# Fitting an Antibody to a Charged Helix on a RelE/ParE Toxin

A helix that mixes charged and greasy side chains poses a double problem: a binder must cover the nonpolar surface without stranding a charge away from water or a partner. Here such a helix belonged to a type II toxin-antitoxin system RelE/ParE family toxin from Alphaproteobacteria, and the binder was an antibody Fv. All structures and changes in binding were computed, not measured.

Target sequence: MKLRYTLRAATELEEVLSFIDERSPQGARSVKSRIQAVTALLLRYPQAGHPTSKSGIRRMIVYPYPYLIFYRVTETEIVIHGVRHSARRPSSSKPGK

Starting design: VH: QVQLQESGPGLVKPSETLSLTCTVSGFSISENIWHWVRQAPGKGLEWLGVIYDPDDPDYNTPFTSRLTISVDTSKNQFSLKLSSVTAADTAVYYCARQYHGAFDHWGQGTLVTVSS VL: EIVLTQSPDFQSVTPKEKVTITCRASQSVSRFLHWYQQKPDQSPKLLIKHASTLHSGIPSRFSGSGSGTDFTLTINSLEAEDAATYYCQQKFGGPLTFGQGTKLEIK

Numbering runs sequentially along each chain, not by an antibody scheme. The target helix offered nonpolar L7 and positive R8 at one end, followed by T11, acidic E14 and E15, and then S18, F19 and E22.

## The charged contacts along the helix

In round 1, with heavy-chain Y52->F and D56->Q and light-chain G93->D, predicted binding weakened greatly. Both heavy-chain residues had rested against target R8, with D56 forming a salt bridge, while light-chain G93 had no steady partner. Removing a countercharge to the arginine may have hurt, but the variant could not be placed reliably.

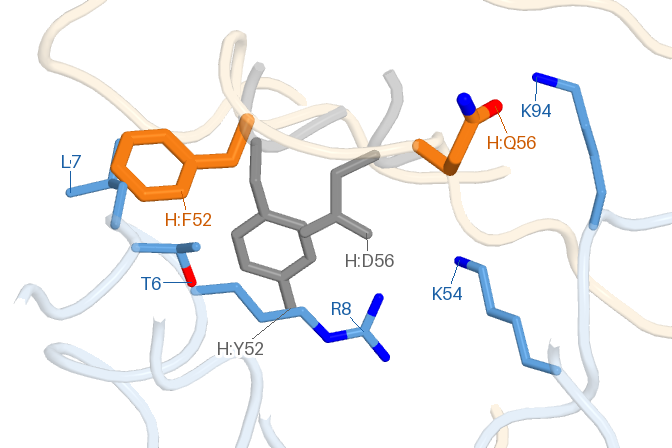
Heavy-chain Y52->F and D56->Q are overlaid on the earlier pose near target L7 and R8, with old side chains gray, new ones orange and target residues blue. In every panel, a dashed line is a polar contact in that particular model; the description keeps to bonds found in a majority of the models.

In round 2, heavy-chain S30->D and light-chain K91->D were predicted to be highly detrimental. The serine had only grazed target L7, but the lysine had paired with target E15. No dependable structure emerged, though reversing that charge plausibly turned attraction into repulsion.

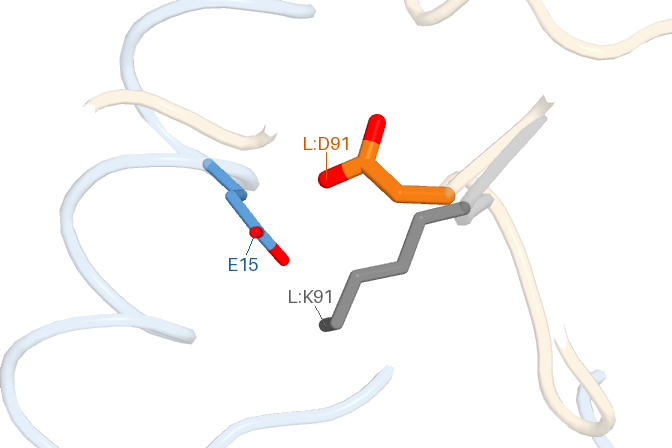
Light-chain K91->D is overlaid on the earlier pose beside target E15.

Round 3, heavy-chain Y59->E and Q98->Y, gave a binder expected to be much looser than the start. The original tyrosine had no lasting contact, and the glutamine had brushed target T11 and E15. A ring there may have crowded the helix, but the binding geometry was unresolved.

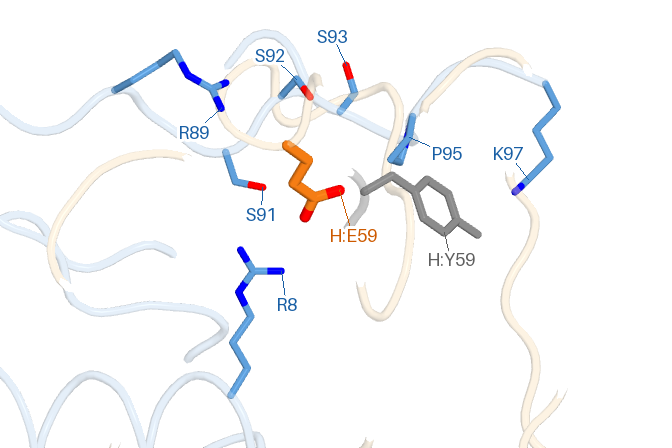
Heavy-chain Y59->E is overlaid on the earlier pose near target R8, S92 and S93.

In round 4, the interaction made by the heavy-chain P54->E and G101->F variant gained considerable predicted strength. Neither old residue had engaged the target steadily. Now the glutamate in CDR-H2 formed a salt bridge with target R4, and the phenylalanine in CDR-H3 lay across target T11, E14 and E15, whose side chains offer carbon surface despite their polar groups. Heavy-chain Y52 also reached target L7, and heavy-chain D53 met target T6 and hydrogen-bonded to the L7 backbone, although heavy-chain I33 lost target T11. Either edit could have driven the gain, and both were carried forward.

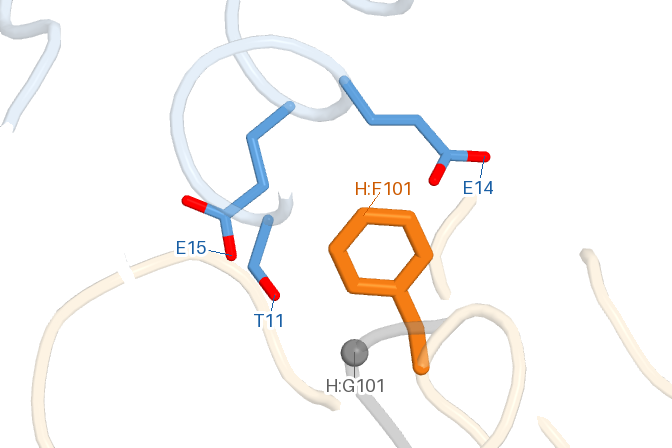
Heavy-chain G101->F is shown with target T11, E14 and E15.

## The aromatic contacts and their neighbours

In round 5, heavy-chain I29->V and E31->K with light-chain F92->Y seemed to help modelled binding. Heavy-chain position 29 still had no steady contact, position 31 still skimmed target L7, and the light-chain ring still leaned on target F19. These contacts did not explain the gain. All three edits joined the best design so far.

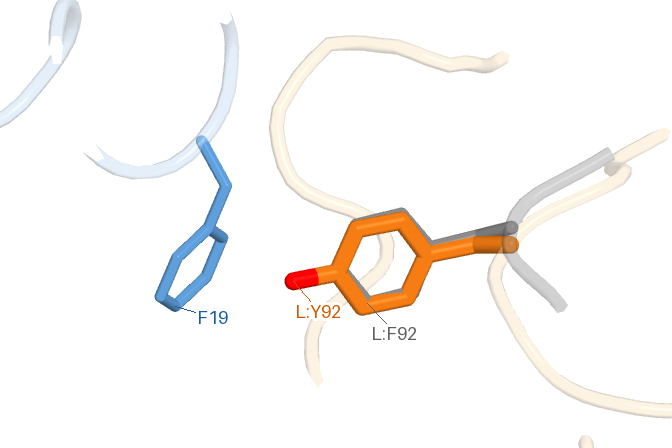
Light-chain F92->Y is shown beside target F19.

With heavy-chain Y52->S and Y59->I and light-chain F32->H in round 6, predicted binding fell sharply. The serine kept target R8 but lost L7, and the isoleucine gave up contacts with S92 and K94 in the target's tail. The histidine hydrogen-bonded to target S18 but left E15. The antibody shifted and heavy-chain D53 lost target T6 and L7, suggesting that one new hydrogen bond could not repay the lost packing.

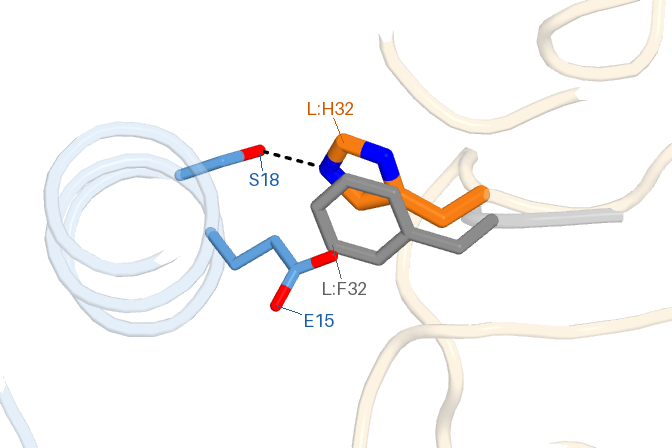
Light-chain F32->H is shown with target E15 and S18.

In round 7, heavy-chain Y52->W and P57->E were detrimental to computed binding. The larger ring covered target R8 and T11 instead of L7 and R8, while position 57 traded target K97 for a backbone hydrogen bond to S93. Tyrosine may simply have fitted the start of the helix better.

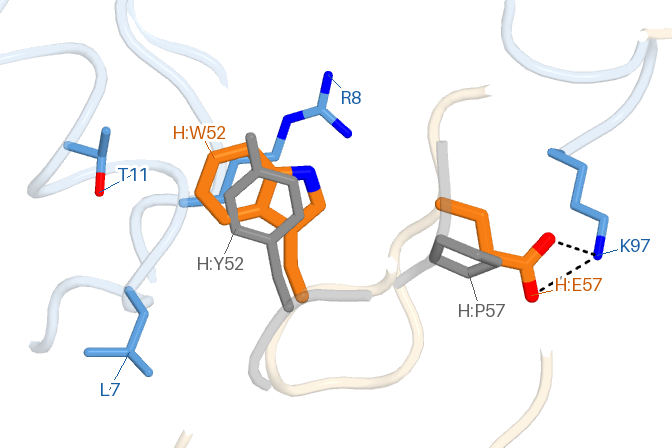
Heavy-chain Y52->W and P57->E are shown with target L7, R8, T11 and K97.

Round 8 combined heavy-chain D56->Q with light-chain R31->K and F32->S, and was predicted to bind far more loosely than the best design so far. The glutamine exchanged a salt bridge to target R8 for a backbone hydrogen bond. The lysine settled against target E22, but the serine lost the ring's contacts with target E15 and S18. As the pose moved, heavy-chain D53 lost its target L7 hydrogen bond and heavy-chain F101 left target T11, losses that apparently outweighed new contacts elsewhere.

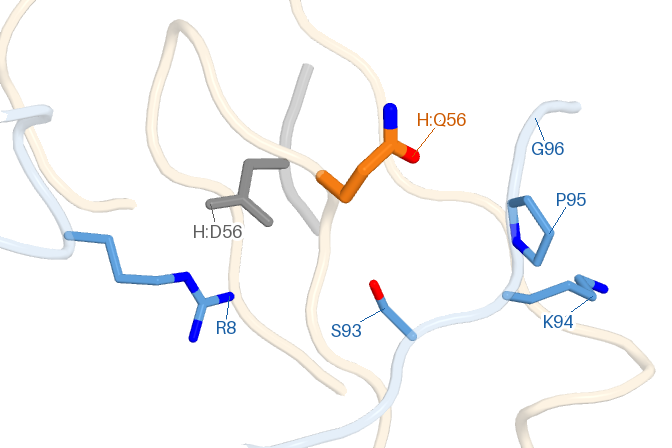
Heavy-chain D56->Q is shown with target R8 and S93 through G96.

In round 9, the heavy-chain Y59->R and F101->R variant lost predicted strength. Position 59 moved from target S92 and K94 to S93, and position 101 replaced broad packing with a salt bridge to target E14. In the shifted complex, the salt bridge from heavy-chain D56 switched from target R8 to K54. Matching a charge was perhaps worth less than covering the helix.

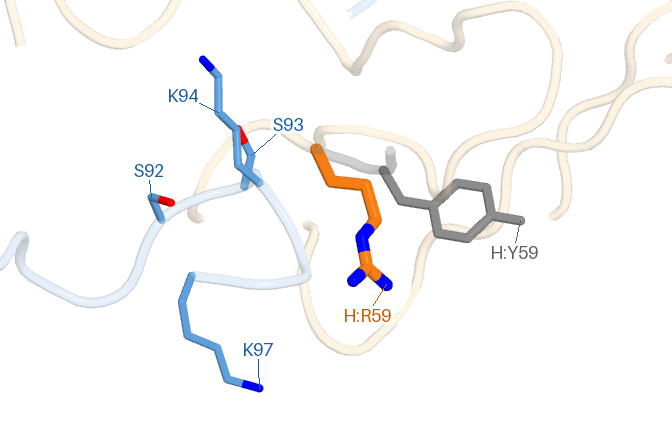
Heavy-chain Y59->R is shown with target S92, S93, K94 and K97.

In round 10, heavy-chain Y52->N and D58->P with light-chain S30->D appeared to hurt modelled binding badly, and no trustworthy pose was found. The tyrosine had covered target L7 and R8, while the original aspartate had paired with R8 and hydrogen-bonded to the target's tail, roles proline is ill suited to fill. The light-chain serine had hydrogen-bonded to target E22, which an acid might repel.

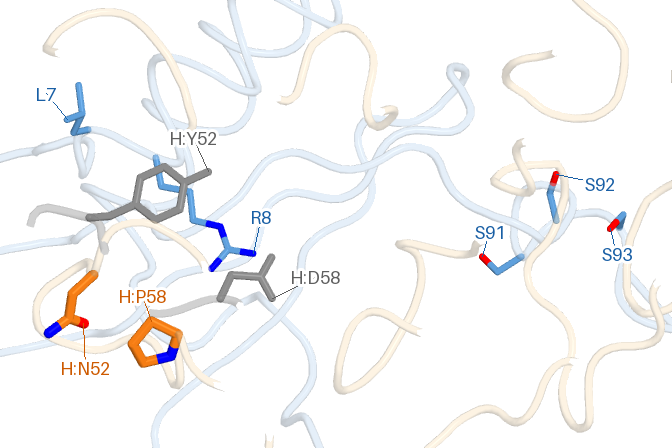
Heavy-chain D58->P and Y52->N are shown with target L7, R8 and S91 through S93.

With heavy-chain Y59->K and F101->V and light-chain S30->I in round 11, expected binding dropped steeply. The new contacts were uncertain, including any with the target's tail, where the tyrosine had sat. Valine probably could not span target T11, E14 and E15, and isoleucine lacked a hydroxyl to offer target E22.

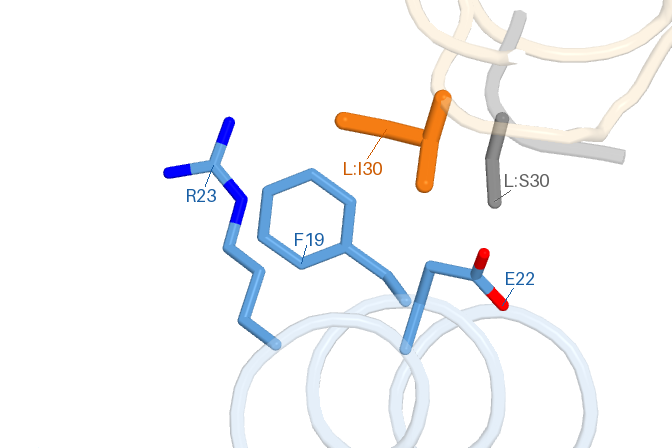
Light-chain S30->I is shown with target F19, E22 and R23.

## The middle of the helix and the CDR-H2 edge

In round 12, heavy-chain S30->D and F103->L with light-chain F32->N were predicted to be beneficial. Neither heavy-chain position held the target before or after, and the asparagine only brushed target S18, where the ring had covered E15 and S18. However, heavy-chain H100 gained a hydrogen bond to target E14, and the light-chain G93 backbone gained one to target E15, so the benefit may have been indirect. All three edits were kept. The result showed that the light-chain F32 ring was dispensable in this setting, and it pointed to light-chain K91->D as the likelier problem in round 2.

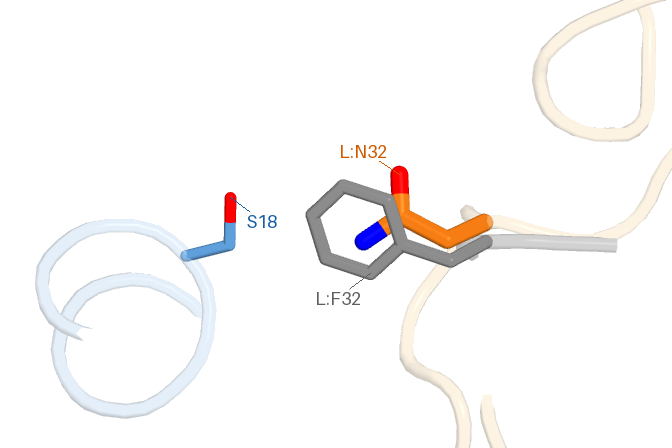
Light-chain F32->N is shown beside target S18, with the old binder overlaid on the new pose.

Round 13, heavy-chain D53->Q and P57->W with light-chain K91->Y, was expected to bind much more loosely than the best design so far. The glutamine retained target L7 but not T6. The tryptophan reached target K94 and P95, and the tyrosine replaced a faint touch on target E15 with a backbone hydrogen bond to R88. The antibody moved, breaking the links from heavy-chain E54, Y52 and H100 to target R4, L7 and E14, respectively. Tail contacts seemed a poor substitute.

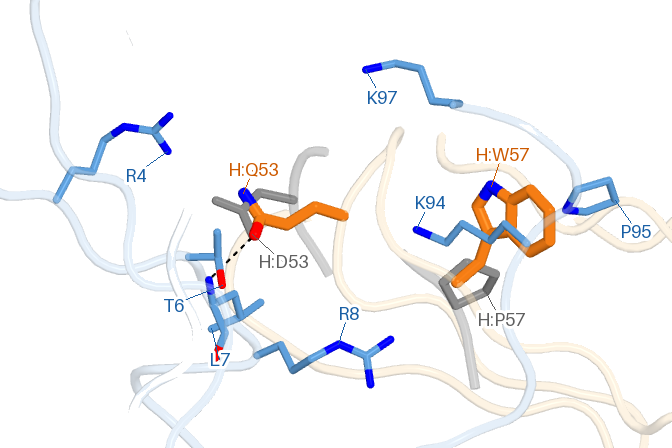
Heavy-chain D53->Q and P57->W are shown with target R4, T6, L7, K94 and P95.

In round 14, the variant with heavy-chain P57->Y and light-chain S30->H lost much of its computed strength. Like the proline, the tyrosine barely reached target R8. The histidine lay against target F19, whereas the serine had skirted S18 and E22. Added bulk may have caused the accompanying shift, which detached heavy-chain D53 from target T6 and L7.

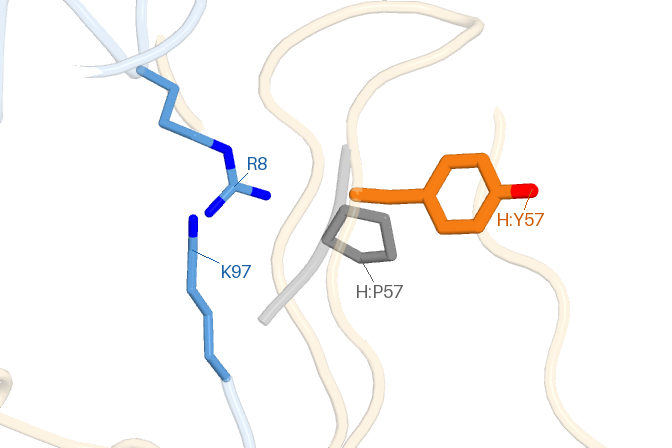
Heavy-chain P57->Y is shown with target R8 and K97.

In round 15, heavy-chain Y52->R and F101->L with light-chain G93->D seemed to damage predicted binding severely. Without a credible pose, the old contacts offered only clues: the arginine replaced a ring beside positive target R8, the leucine had less flat surface for the helix, and the aspartate added negative charge where the backbone had bonded to target E15.

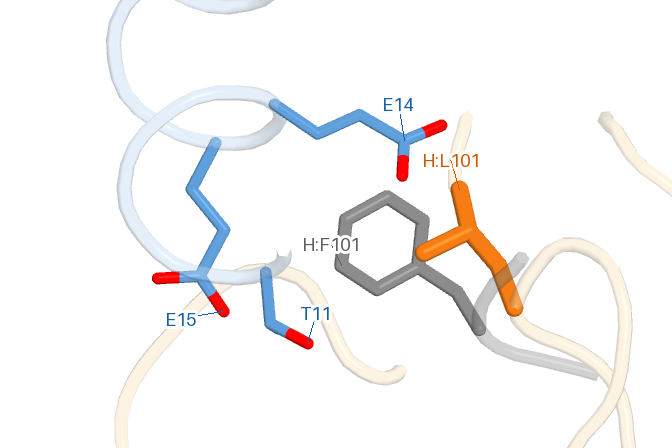
Heavy-chain F101->L is overlaid on the earlier pose near target T11, E14 and E15.

With heavy-chain D53->N, D58->L and F101->Y in round 16, modelled binding weakened greatly, leaving no reliable arrangement. The edits altered the partner of the target L7 backbone, removed a countercharge to target R8, and added a hydroxyl to the ring on target T11, E14 and E15. Their effects could not be separated.

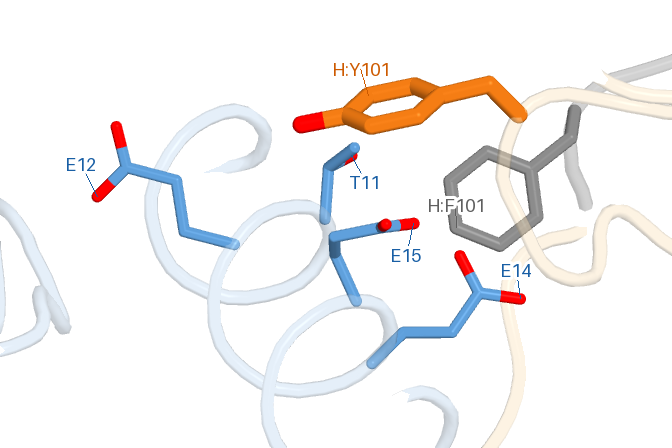
Heavy-chain F101->Y is shown with target T11, E12, E14 and E15.

In round 17, heavy-chain K31->L and E54->W with light-chain S28->Q were strongly detrimental to predicted binding. The lysine had hardly touched target L7, but the glutamate had paired with target R4 and the serine had hydrogen-bonded to target E22. Losing the salt bridge was a plausible cause, though the new geometry was undetermined.

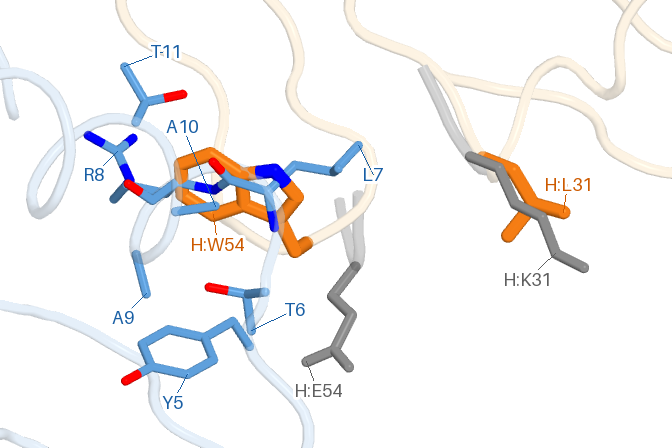
Heavy-chain E54->W and K31->L are overlaid on the earlier pose near target Y5 through T11.

Round 18, heavy-chain N32->L and P57->E, gave a binder computed to be far looser than the best design so far. Position 32 still only grazed target L7, while position 57 turned a glancing contact with target K97 into a salt bridge. Yet the pose shifted, heavy-chain Y52 lost target L7, and heavy-chain D53 lost target T6 and its bond to the L7 backbone. Engaging the tail apparently came at the helix's expense.

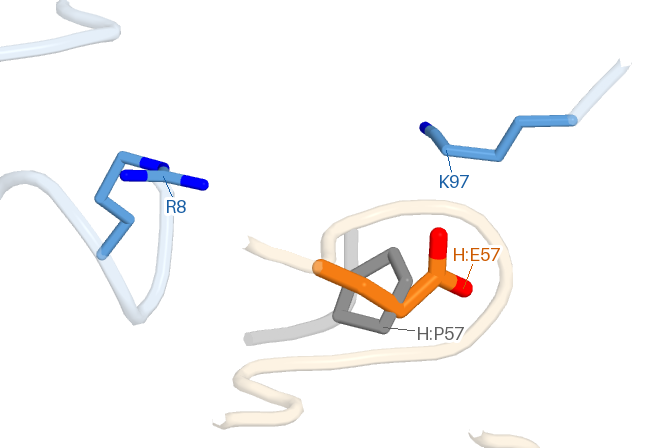
Heavy-chain P57->E is shown with target R8 and K97.

## The interface as a whole

The best design overall came from round 12 and was predicted to bind far better than the start, with moderate confidence in its modelled interface. It carried heavy-chain I29->V, S30->D, E31->K, P54->E, G101->F and F103->L, and light-chain F32->N and F92->Y.

Final design: VH: QVQLQESGPGLVKPSETLSLTCTVSGFSVDKNIWHWVRQAPGKGLEWLGVIYDEDDPDYNTPFTSRLTISVDTSKNQFSLKLSSVTAADTAVYYCARQYHFALDHWGQGTLVTVSS VL: EIVLTQSPDFQSVTPKEKVTITCRASQSVSRNLHWYQQKPDQSPKLLIKHASTLHSGIPSRFSGSGSGTDFTLTINSLEAEDAATYYCQQKYGGPLTFGQGTKLEIK

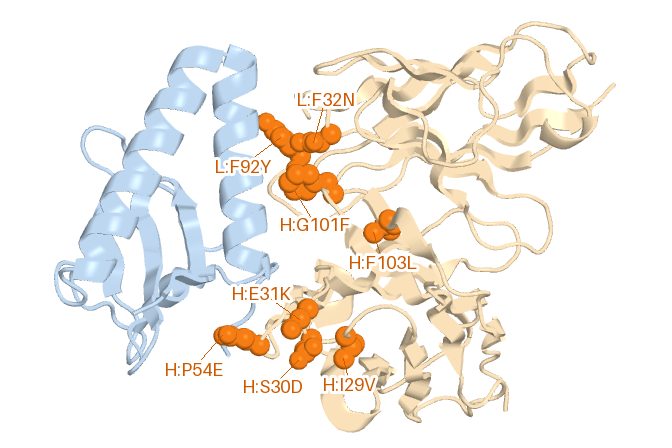
The final complex is shown with the target pale blue, the binder pale orange and side chains that differ from the start as orange spheres.

The predictions favored an acidic heavy-chain CDR-H2, with E54 facing target R4, D56 and D58 facing target R8, and D53 bonded to the target L7 backbone. They favored nonpolar cover from heavy-chain I33 and Y52 at target L7, heavy-chain F101 across target T11, E14 and E15, and a ring at light-chain position 92 on target F19. Hydrogen-bond donors met the target's acids: heavy-chain H100 at E14, the light-chain G93 backbone at E15, and light-chain S28 at E22.

Because the edits came in groups, these individual preferences remain inferences. The predictions disfavored designs that removed the CDR-H2 acids, replaced heavy-chain Y52, P57, Y59 or F101, set like charges together, or gained contacts with the target's tail while giving up those at the start of its helix.